Antibody variants against the ribosomal silencing factor RsfS

The surface we are looking at belongs to the ribosomal silencing factor RsfS from the PVC group of bacteria. It is a patch of loops and neighbouring helices, rich in acidic side chains, and it was covered here by an antibody Fv. Every structure and binding outcome that follows was predicted by computer, and none was measured.

The target sequence: MAIQPEQIAREAAAALDAKQAEDIRIYDVRGVSNLTDVTIVATGTSGPHLKALISEVQRRMKDLGVASYRTSGTPDSGWVVVDYVHVVVHVFSPEARDYYAIEKLWATATVIPLPQF

The starting antibody: VH: EVQLVESGAEVKKPGSSVKVSCKASGGFFSNSVFSWVRQAPGQGLEWMGRIYLFIDATRYAQKFQGRVTITADESTSTAYMELSSLRSEDTAVYYCARGVRLNGRNIPAYWGQGTTVTVSS VL: QSALTQPASVSGSLGQSVTISCTGTSSDVGRRNVVSWYQQHPGKAPNLMIYDSYRFSGVSNRFSGSKSGNTASLTISGLQAEDEADYYCSSRAILRGLVFGGGTKLTVL

Modelled complex:
Amino acid sequence: MAIQPEQIAREAAAALDAKQAEDIRIYDVRGVSNLTDVTIVATGTSGPHLKALISEVQRRMKDLGVASYRTSGTPDSGWVVVDYVHVVVHVFSPEARDYYAIEKLWATATVIPLPQF
Amino acid sequence: EVQLVESGAEVKKPGSSVKVSCKASGGFFSNSVFSWVRQAPGQGLEWMGRIYLFIDATRYAQKFQGRVTITADESTSTAYMELSSLRSEDTAVYYCARGVRLNGRNIPAYWGQGTTVTVSS
Amino acid sequence: QSALTQPASVSGSLGQSVTISCTGTSSDVGRRNVVSWYQQHPGKAPNLMIYDSYRFSGVSNRFSGSKSGNTASLTISGLQAEDEADYYCSSRAILRGLVFGGGTKLTVL
């Protein structure tokens, strides 16, 4: 049974929440973007915090059997992207999230409510 | 039940420092986020900063950057806020607040009784 | 200076409804941020009432929260004498951390 983007997004969001990420948002970008189906955005308070967020996402995805991904950016840069094809996870410093303002690209996207963790 | 008990009232001279303590009971201390919020007489609430105990990280409001230090001692389940170079306008009630995870955020939910700090010559 | 604007005061009669507004920039309110509401009686610590559209544990269903555009609203129905208090909205500013509105004094007539 193929794992649906929604389940991947739920596990990624749970990982981010467990490591105390701020402002976790999930966007359904189907019909808004042709690059992926679901985008998750979260904020970390420091480089070490961004690293911890990304490490936990990667650990849970590996346990879920979602092993193929691409990572771009670095914690020190303030923007890290982990690409699981149908789900893309963005983790930002507060400054980078404000500066790049990528969520404006998804202004018409449905916000998927966070699950109860 | 989560309870936060703050240290007693303080009277300080300008230029000195104050360190307010906030002892927590109930719930897991090491997985908590604590905020410090102050309120000058007749004024509104002003966030000063927070500490993320899980990762030992802090975030300060720009207004207080360089004057405020927020720390914690896990062995005593106590958070601390120290404000240096005190001025008369720092006279306020200082609250600690423990956050809960709600809707992907740390929202201050459990508050201490407040510590009155008076700065006068 | 608060980035969240609230009216300084509002009033309502016993049993009626009142709405308190909280207006900010799109980065404070209109970026689908969670807006929280606190009640504070004189001499007491703030009490969390609402986060987003949800009531915090133990809060009466007379209190409700909503958001439209860059404005969040707290509505209190069936006003009671004990509702007389100061009310603060709160949200996250991306660069400033947590912010509070200036507060609204509710008078129950």

I will mark heavy-chain residues with H: and light-chain residues with L:, so a residue without a prefix belongs to the target. Numbering runs sequentially along each chain and follows no antibody scheme. Each variant was made from, and compared with, the best design so far, initially the starting antibody.

Variant 1. The predicted verdict on H:arginine 101 to histidine, in CDR-H3, was greatly reduced binding. The arginine had formed a salt bridge with Asp17, rested against Gln20 and hydrogen-bonded to the backbone of Ala21. With histidine, the antibody could not be placed reliably. Being shorter and mostly uncharged, histidine presumably could not replace those interactions, and the arginine stayed.

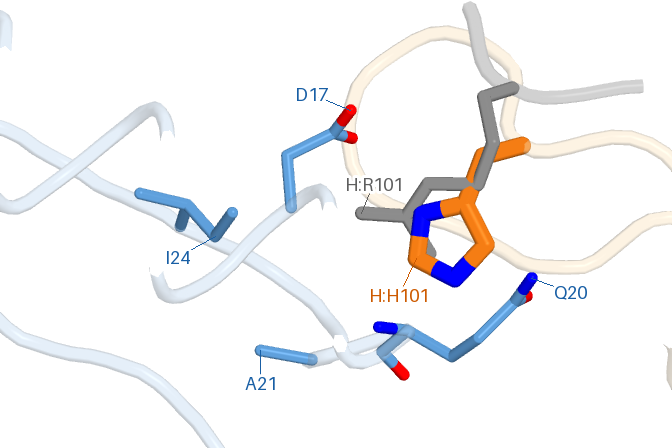
H:arginine 101 to histidine beside Asp17, Gln20, Ala21 and Ile24, with the old side chain gray, the new one orange and target residues blue. Here and below, any dashes link polar atoms that lie close in one sampled model; the text counts only contacts that most of the models share.

Variant 2. The variant combining H:asparagine 103 to proline with H:glycine 104 to methionine showed much weaker predicted binding. In CDR-H3, H:Asn103 had only grazed Leu114, while H:Gly104 had hydrogen-bonded to Asp23, backbone to backbone. No dependable arrangement emerged afterwards. Adding proline and removing glycine both restrict a loop, so either mutation could have been responsible, and neither was kept.

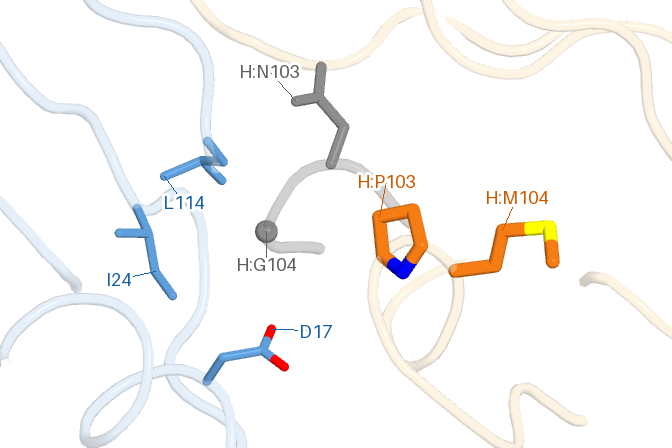
H:asparagine 103 to proline and H:glycine 104 to methionine, laid onto the earlier design's pose, with Asp17, Ile24 and Leu114.

Variant 3. Taken on its own, H:arginine 101 to asparagine appeared to disfavor predicted binding strongly, and it was dropped. The modelled complex was too uncertain to read. Asparagine can donate hydrogen bonds, but it probably lacked the reach and charge that arginine had offered Asp17.

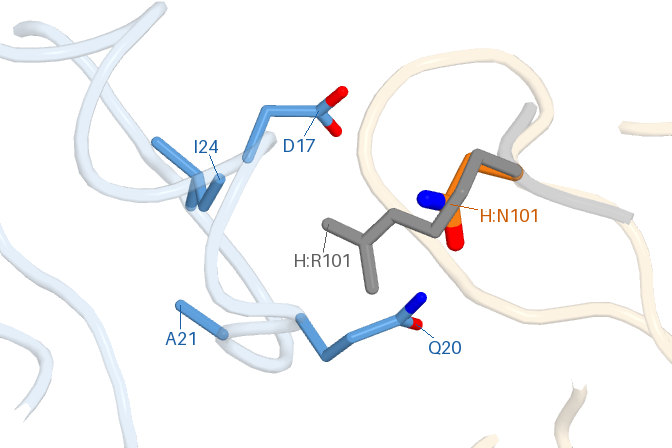
H:arginine 101 to asparagine, superimposed on the earlier design's pose, with Asp17, Gln20, Ala21 and Ile24.

Variant 4. After L:leucine 95 to isoleucine, the antibody was expected to bind about as before. This CDR-L3 side chain moved its contact from Glu95 to the adjacent Pro94. One hydrophobic shape apparently served about as well as the other, and the leucine remained.

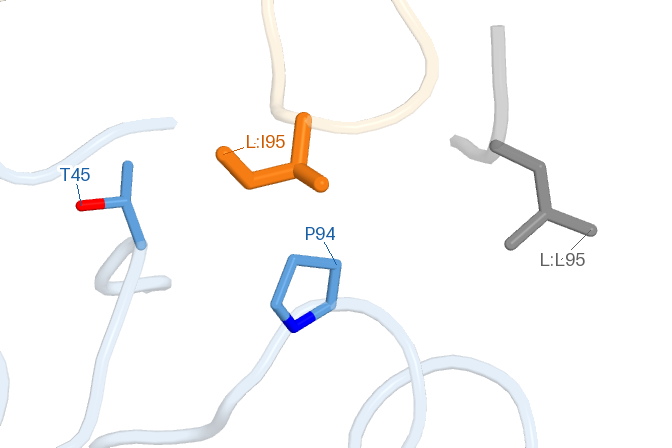
L:leucine 95 to isoleucine near Thr45 and Pro94, with the old binder laid onto the new pose.

Variant 5. The computed verdict on H:phenylalanine 54 to tyrosine, in CDR-H2, was reduced binding. The phenylalanine ring had lain against Lys19, whose long hydrocarbon stem can suit a nonpolar partner. The added hydroxyl may have been hard to accommodate, though without a trustworthy structure that remained a guess. Phenylalanine was retained.

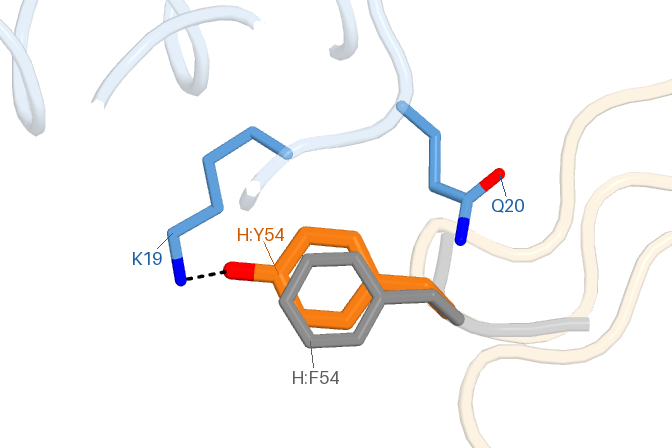
H:phenylalanine 54 to tyrosine, with Lys19 and Gln20.

Variant 6. The H:arginine 105 to tyrosine variant showed reduced predicted binding to the target and was set aside. This CDR-H3 arginine had leaned on Asp23 and formed a salt bridge with it, despite the nearby positive charge of Arg25. The tyrosine's contacts could not be established, but losing the attraction may have cost more than relieving the repulsion gained.

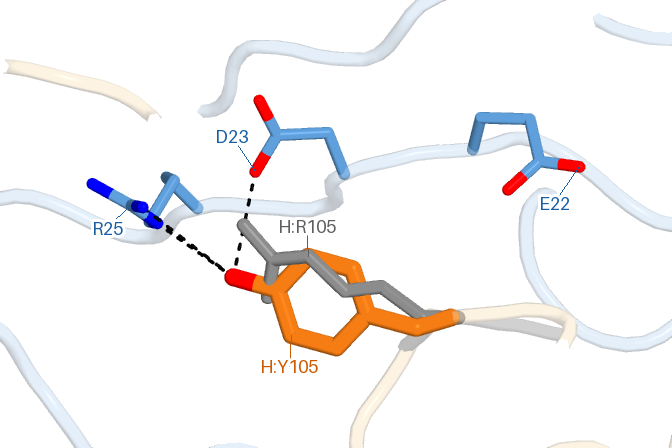
H:arginine 105 to tyrosine, with Glu22, Asp23 and Arg25.

Variant 7. Taken on its own, H:asparagine 106 to histidine appeared to disfavor binding in the prediction. The asparagine, also in CDR-H3, had hydrogen-bonded to Gln20 and Glu22, whereas the variant's placement was uncertain. A bulkier ring plausibly could not match the geometry of the small amide, which stayed.

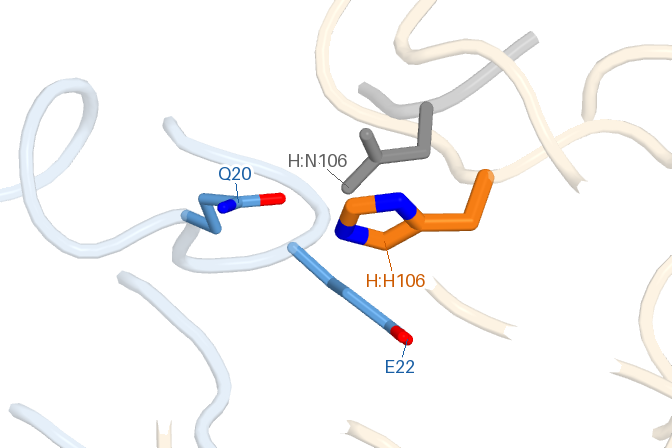
H:asparagine 106 to histidine, with Gln20 and Glu22.

Variant 8. After L:valine 34 to aspartate, in CDR-L1, the antibody was predicted to bind much more tightly. The valine had made no consistent contact, and the aspartate sat near the similarly charged Asp23, so the local contacts did not explain the result. Elsewhere, H:Phe54 gained packing against Gln20 and His49, and H:Gly104 gained a backbone hydrogen bond with Ile24, while H:Arg105 lost its salt bridge to Asp23. The interface may have settled into a better overall fit. This became the best design so far.

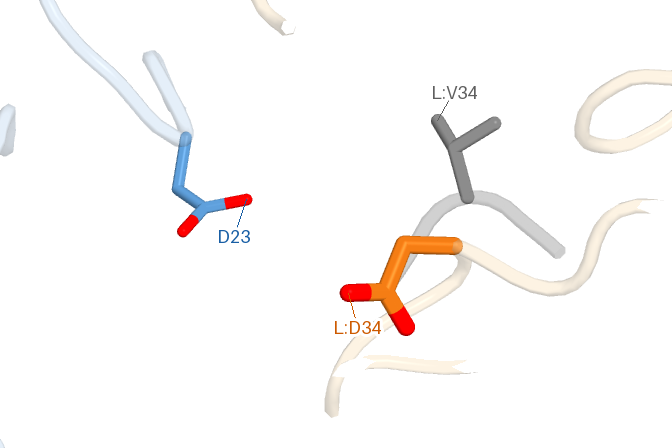
L:valine 34 to aspartate, with Asp23.

Variant 9. The predicted verdict on H:arginine 101 to serine was sharply reduced binding. In the best design so far, the arginine paired with Asp17, lay against Gln20 and hydrogen-bonded to the backbones of Gln20 and Ala21. Serine was probably far too short to span that site. It yielded no convincing complex and was not kept.

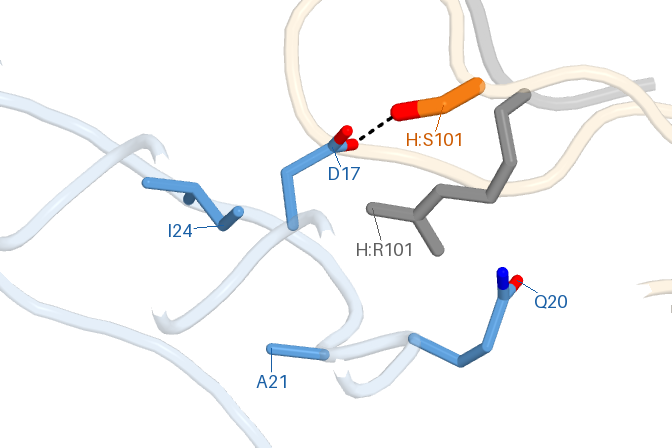
H:arginine 101 to serine, with Asp17, Gln20, Ala21 and Ile24.

Variant 10. The H:glycine 104 to phenylalanine variant showed reduced computed binding. The ring packed against Asp17, Leu114 and Phe117, and the backbone bond to Asp23 survived, but that to Ile24 disappeared. Salt bridges formed from H:Arg105 to Asp23 and from L:Arg32 to Asp23 and Asp98. Meanwhile, H:Phe54 left His49, and L:Leu95 lost its packing with Pro94 and its backbone hydrogen bond to Asp98. Making room for the ring seemingly disturbed a fit worth more than the new contacts, and glycine stayed.

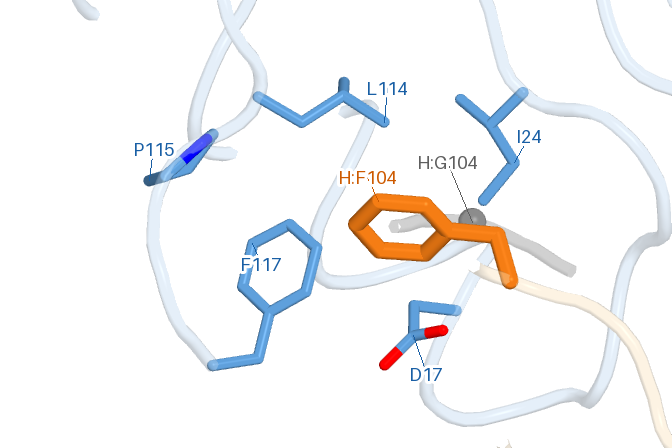
H:glycine 104 to phenylalanine, with Asp17, Ile24, Leu114, Pro115 and Phe117.

Variant 11. Taken on its own, H:asparagine 31 to glycine appeared roughly neutral for predicted binding. This CDR-H1 position hydrogen-bonded to Gln20 through its backbone before and after, which probably explained why the side chain was dispensable. The mutation was not carried forward.

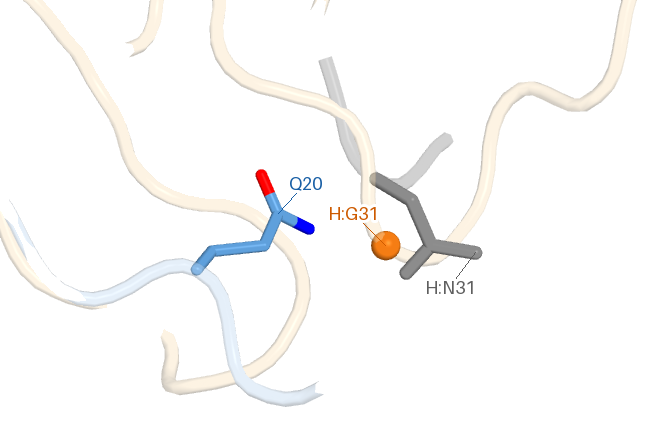
H:asparagine 31 to glycine, with Gln20.

Variant 12. After H:arginine 59 to glycine together with H:arginine 101 to lysine, the antibody was expected to bind far more loosely. H:Arg59, in CDR-H2, had hydrogen-bonded to the Thr45 backbone, rested on Pro94 and formed a salt bridge with Glu95. Glycine removed that side chain, while lysine kept the charge of H:Arg101 without the branched tip suited to bridging Asp17 and the nearby backbone. The resulting complex was poorly defined, and the two effects could not be separated. Both arginines remained.

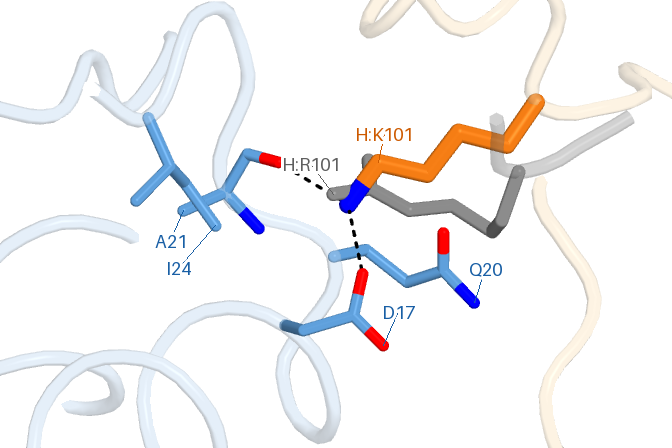
H:arginine 101 to lysine, with Asp17, Gln20, Ala21 and Ile24.

Variant 13. The computed verdict on L:arginine 96 to glutamate, in CDR-L3, was essentially unchanged binding. The arginine had formed salt bridges with Asp23 and Asp98 and touched Thr43, Pro94 and the like-charged Arg97. Glutamate made no lasting contact, and L:Leu95 lost its backbone bond to Asp98. However, H:Arg59 gained packing with Thr45 and L:Arg92 a salt bridge with Glu22. These gains, with relief from Arg97, may have balanced the losses. The best design so far stood.

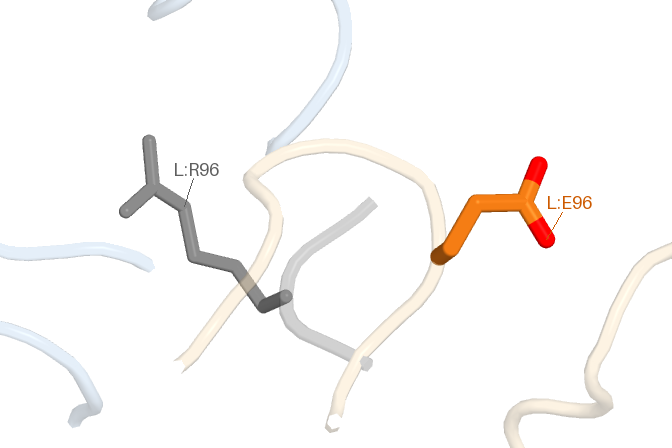
L:arginine 96 to glutamate, with the old binder laid onto the new pose and no target residue near enough to draw.

Variant 14. The H:alanine 57 to threonine variant showed improved predicted binding to the target. In CDR-H2, alanine had scarcely reached Thr45, whereas threonine packed against it and hydrogen-bonded to Ser46. Its methyl and hydroxyl groups seemed to suit this small polar loop, although H:Asn106 lost a hydrogen bond to Glu22. The mutation was carried forward alongside L:Asp34.

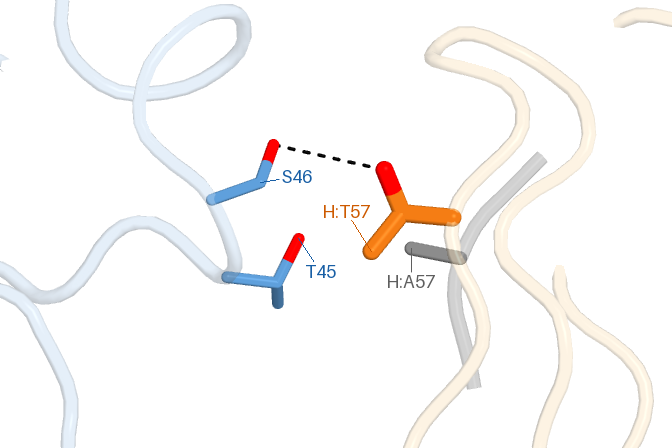
H:alanine 57 to threonine, with Thr45 and Ser46.

Variant 15. Taken on its own, H:arginine 101 to tyrosine appeared to disfavor modelled binding severely, and it was discarded. No reliable placement was found. Bulk and a hydroxyl were apparently no substitute for arginine's salt bridge to Asp17 and its hold on the Gln20 and Ala21 backbones.

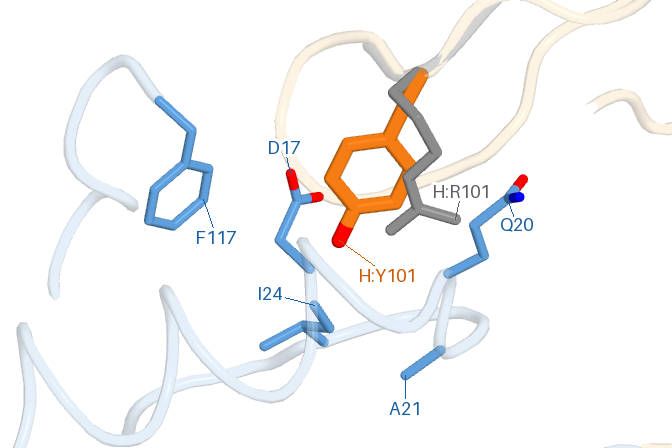
H:arginine 101 to tyrosine, overlaid on the earlier design's pose, with Asp17, Gln20, Ala21, Ile24 and Phe117.

Variant 16. After H:asparagine 31 to serine together with L:arginine 96 to asparagine, the antibody was predicted to bind more tightly. H:Ser31 preserved the backbone bond to Gln20. L:Asn96 gave up the salt bridges to Asp23 and Asp98 and the contacts with Thr43 and Arg97, and lay against Glu22 and Pro94. H:Asn106 also gained backbone and side-chain hydrogen bonds to Glu22. A neutral residue may have suited the mixed charges around L:Asn96, but neither mutation was tested alone, so neither could take the credit. Both were kept.

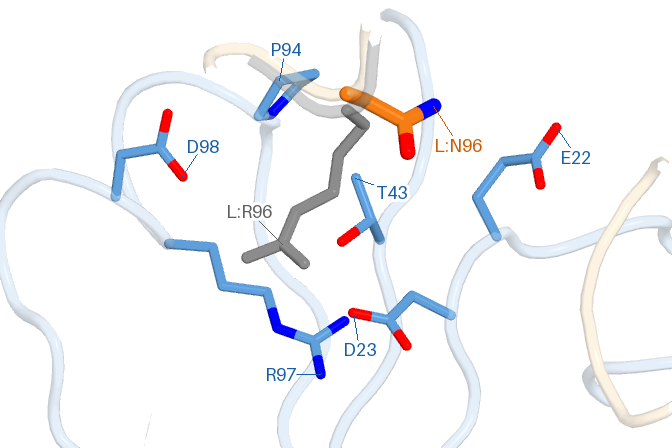
L:arginine 96 to asparagine, with Glu22, Asp23, Thr43, Pro94, Arg97 and Asp98.

That variant was the best overall, with predicted binding far better than that of the starting antibody. It carried H:Ser31, H:Thr57, L:Asp34 and L:Asn96, and its interface was modelled with confidence.

The final antibody: VH: EVQLVESGAEVKKPGSSVKVSCKASGGFFSSSVFSWVRQAPGQGLEWMGRIYLFIDTTRYAQKFQGRVTITADESTSTAYMELSSLRSEDTAVYYCARGVRLNGRNIPAYWGQGTTVTVSS VL: QSALTQPASVSGSLGQSVTISCTGTSSDVGRRNDVSWYQQHPGKAPNLMIYDSYRFSGVSNRFSGSKSGNTASLTISGLQAEDEADYYCSSRAILNGLVFGGGTKLTVL

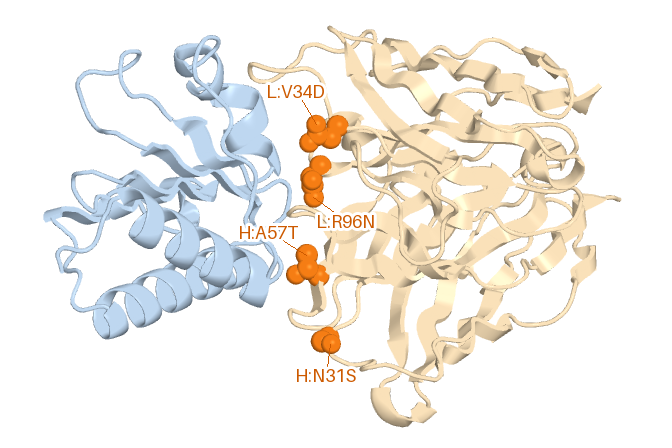
The whole final complex, with the target pale blue, the binder pale orange and the side chains that differ from the start as orange spheres.

So what did this target want from a binder? Above all, the predictions favored H:Arg101, whose long, positive side chain reached Asp17 and the backbones of Gln20 and Ala21. Further along CDR-H3, they favored a glycine, H:Gly104, pairing with the backbone of Asp23 and Ile24, and a small amide, H:Asn106, facing Glu22. In CDR-H2, they preferred the plain aromatic ring of H:Phe54 against Lys19, Gln20 and His49, and the small hydroxyl-bearing H:Thr57 beside Thr45 and Ser46. H:Tyr52, H:Ile55 and H:Arg59 also lined the interface, though none was tested alone.

On the light chain, the predictions favored the acidic L:Asp34, which in the final complex formed a salt bridge with Arg25, while L:Arg92 paired with Asp23. They tolerated variation at L:Leu95 and L:Asn96, as they did at H:Ser31. What they argued against was replacing H:Arg101, adding bulk at H:Gly104 or H:Asn106, and putting tyrosine in place of H:Phe54 or, at least in the starting antibody, H:Arg105. Acidic as this surface was, they favored well-placed charges and a close backbone fit over simply adding salt bridges.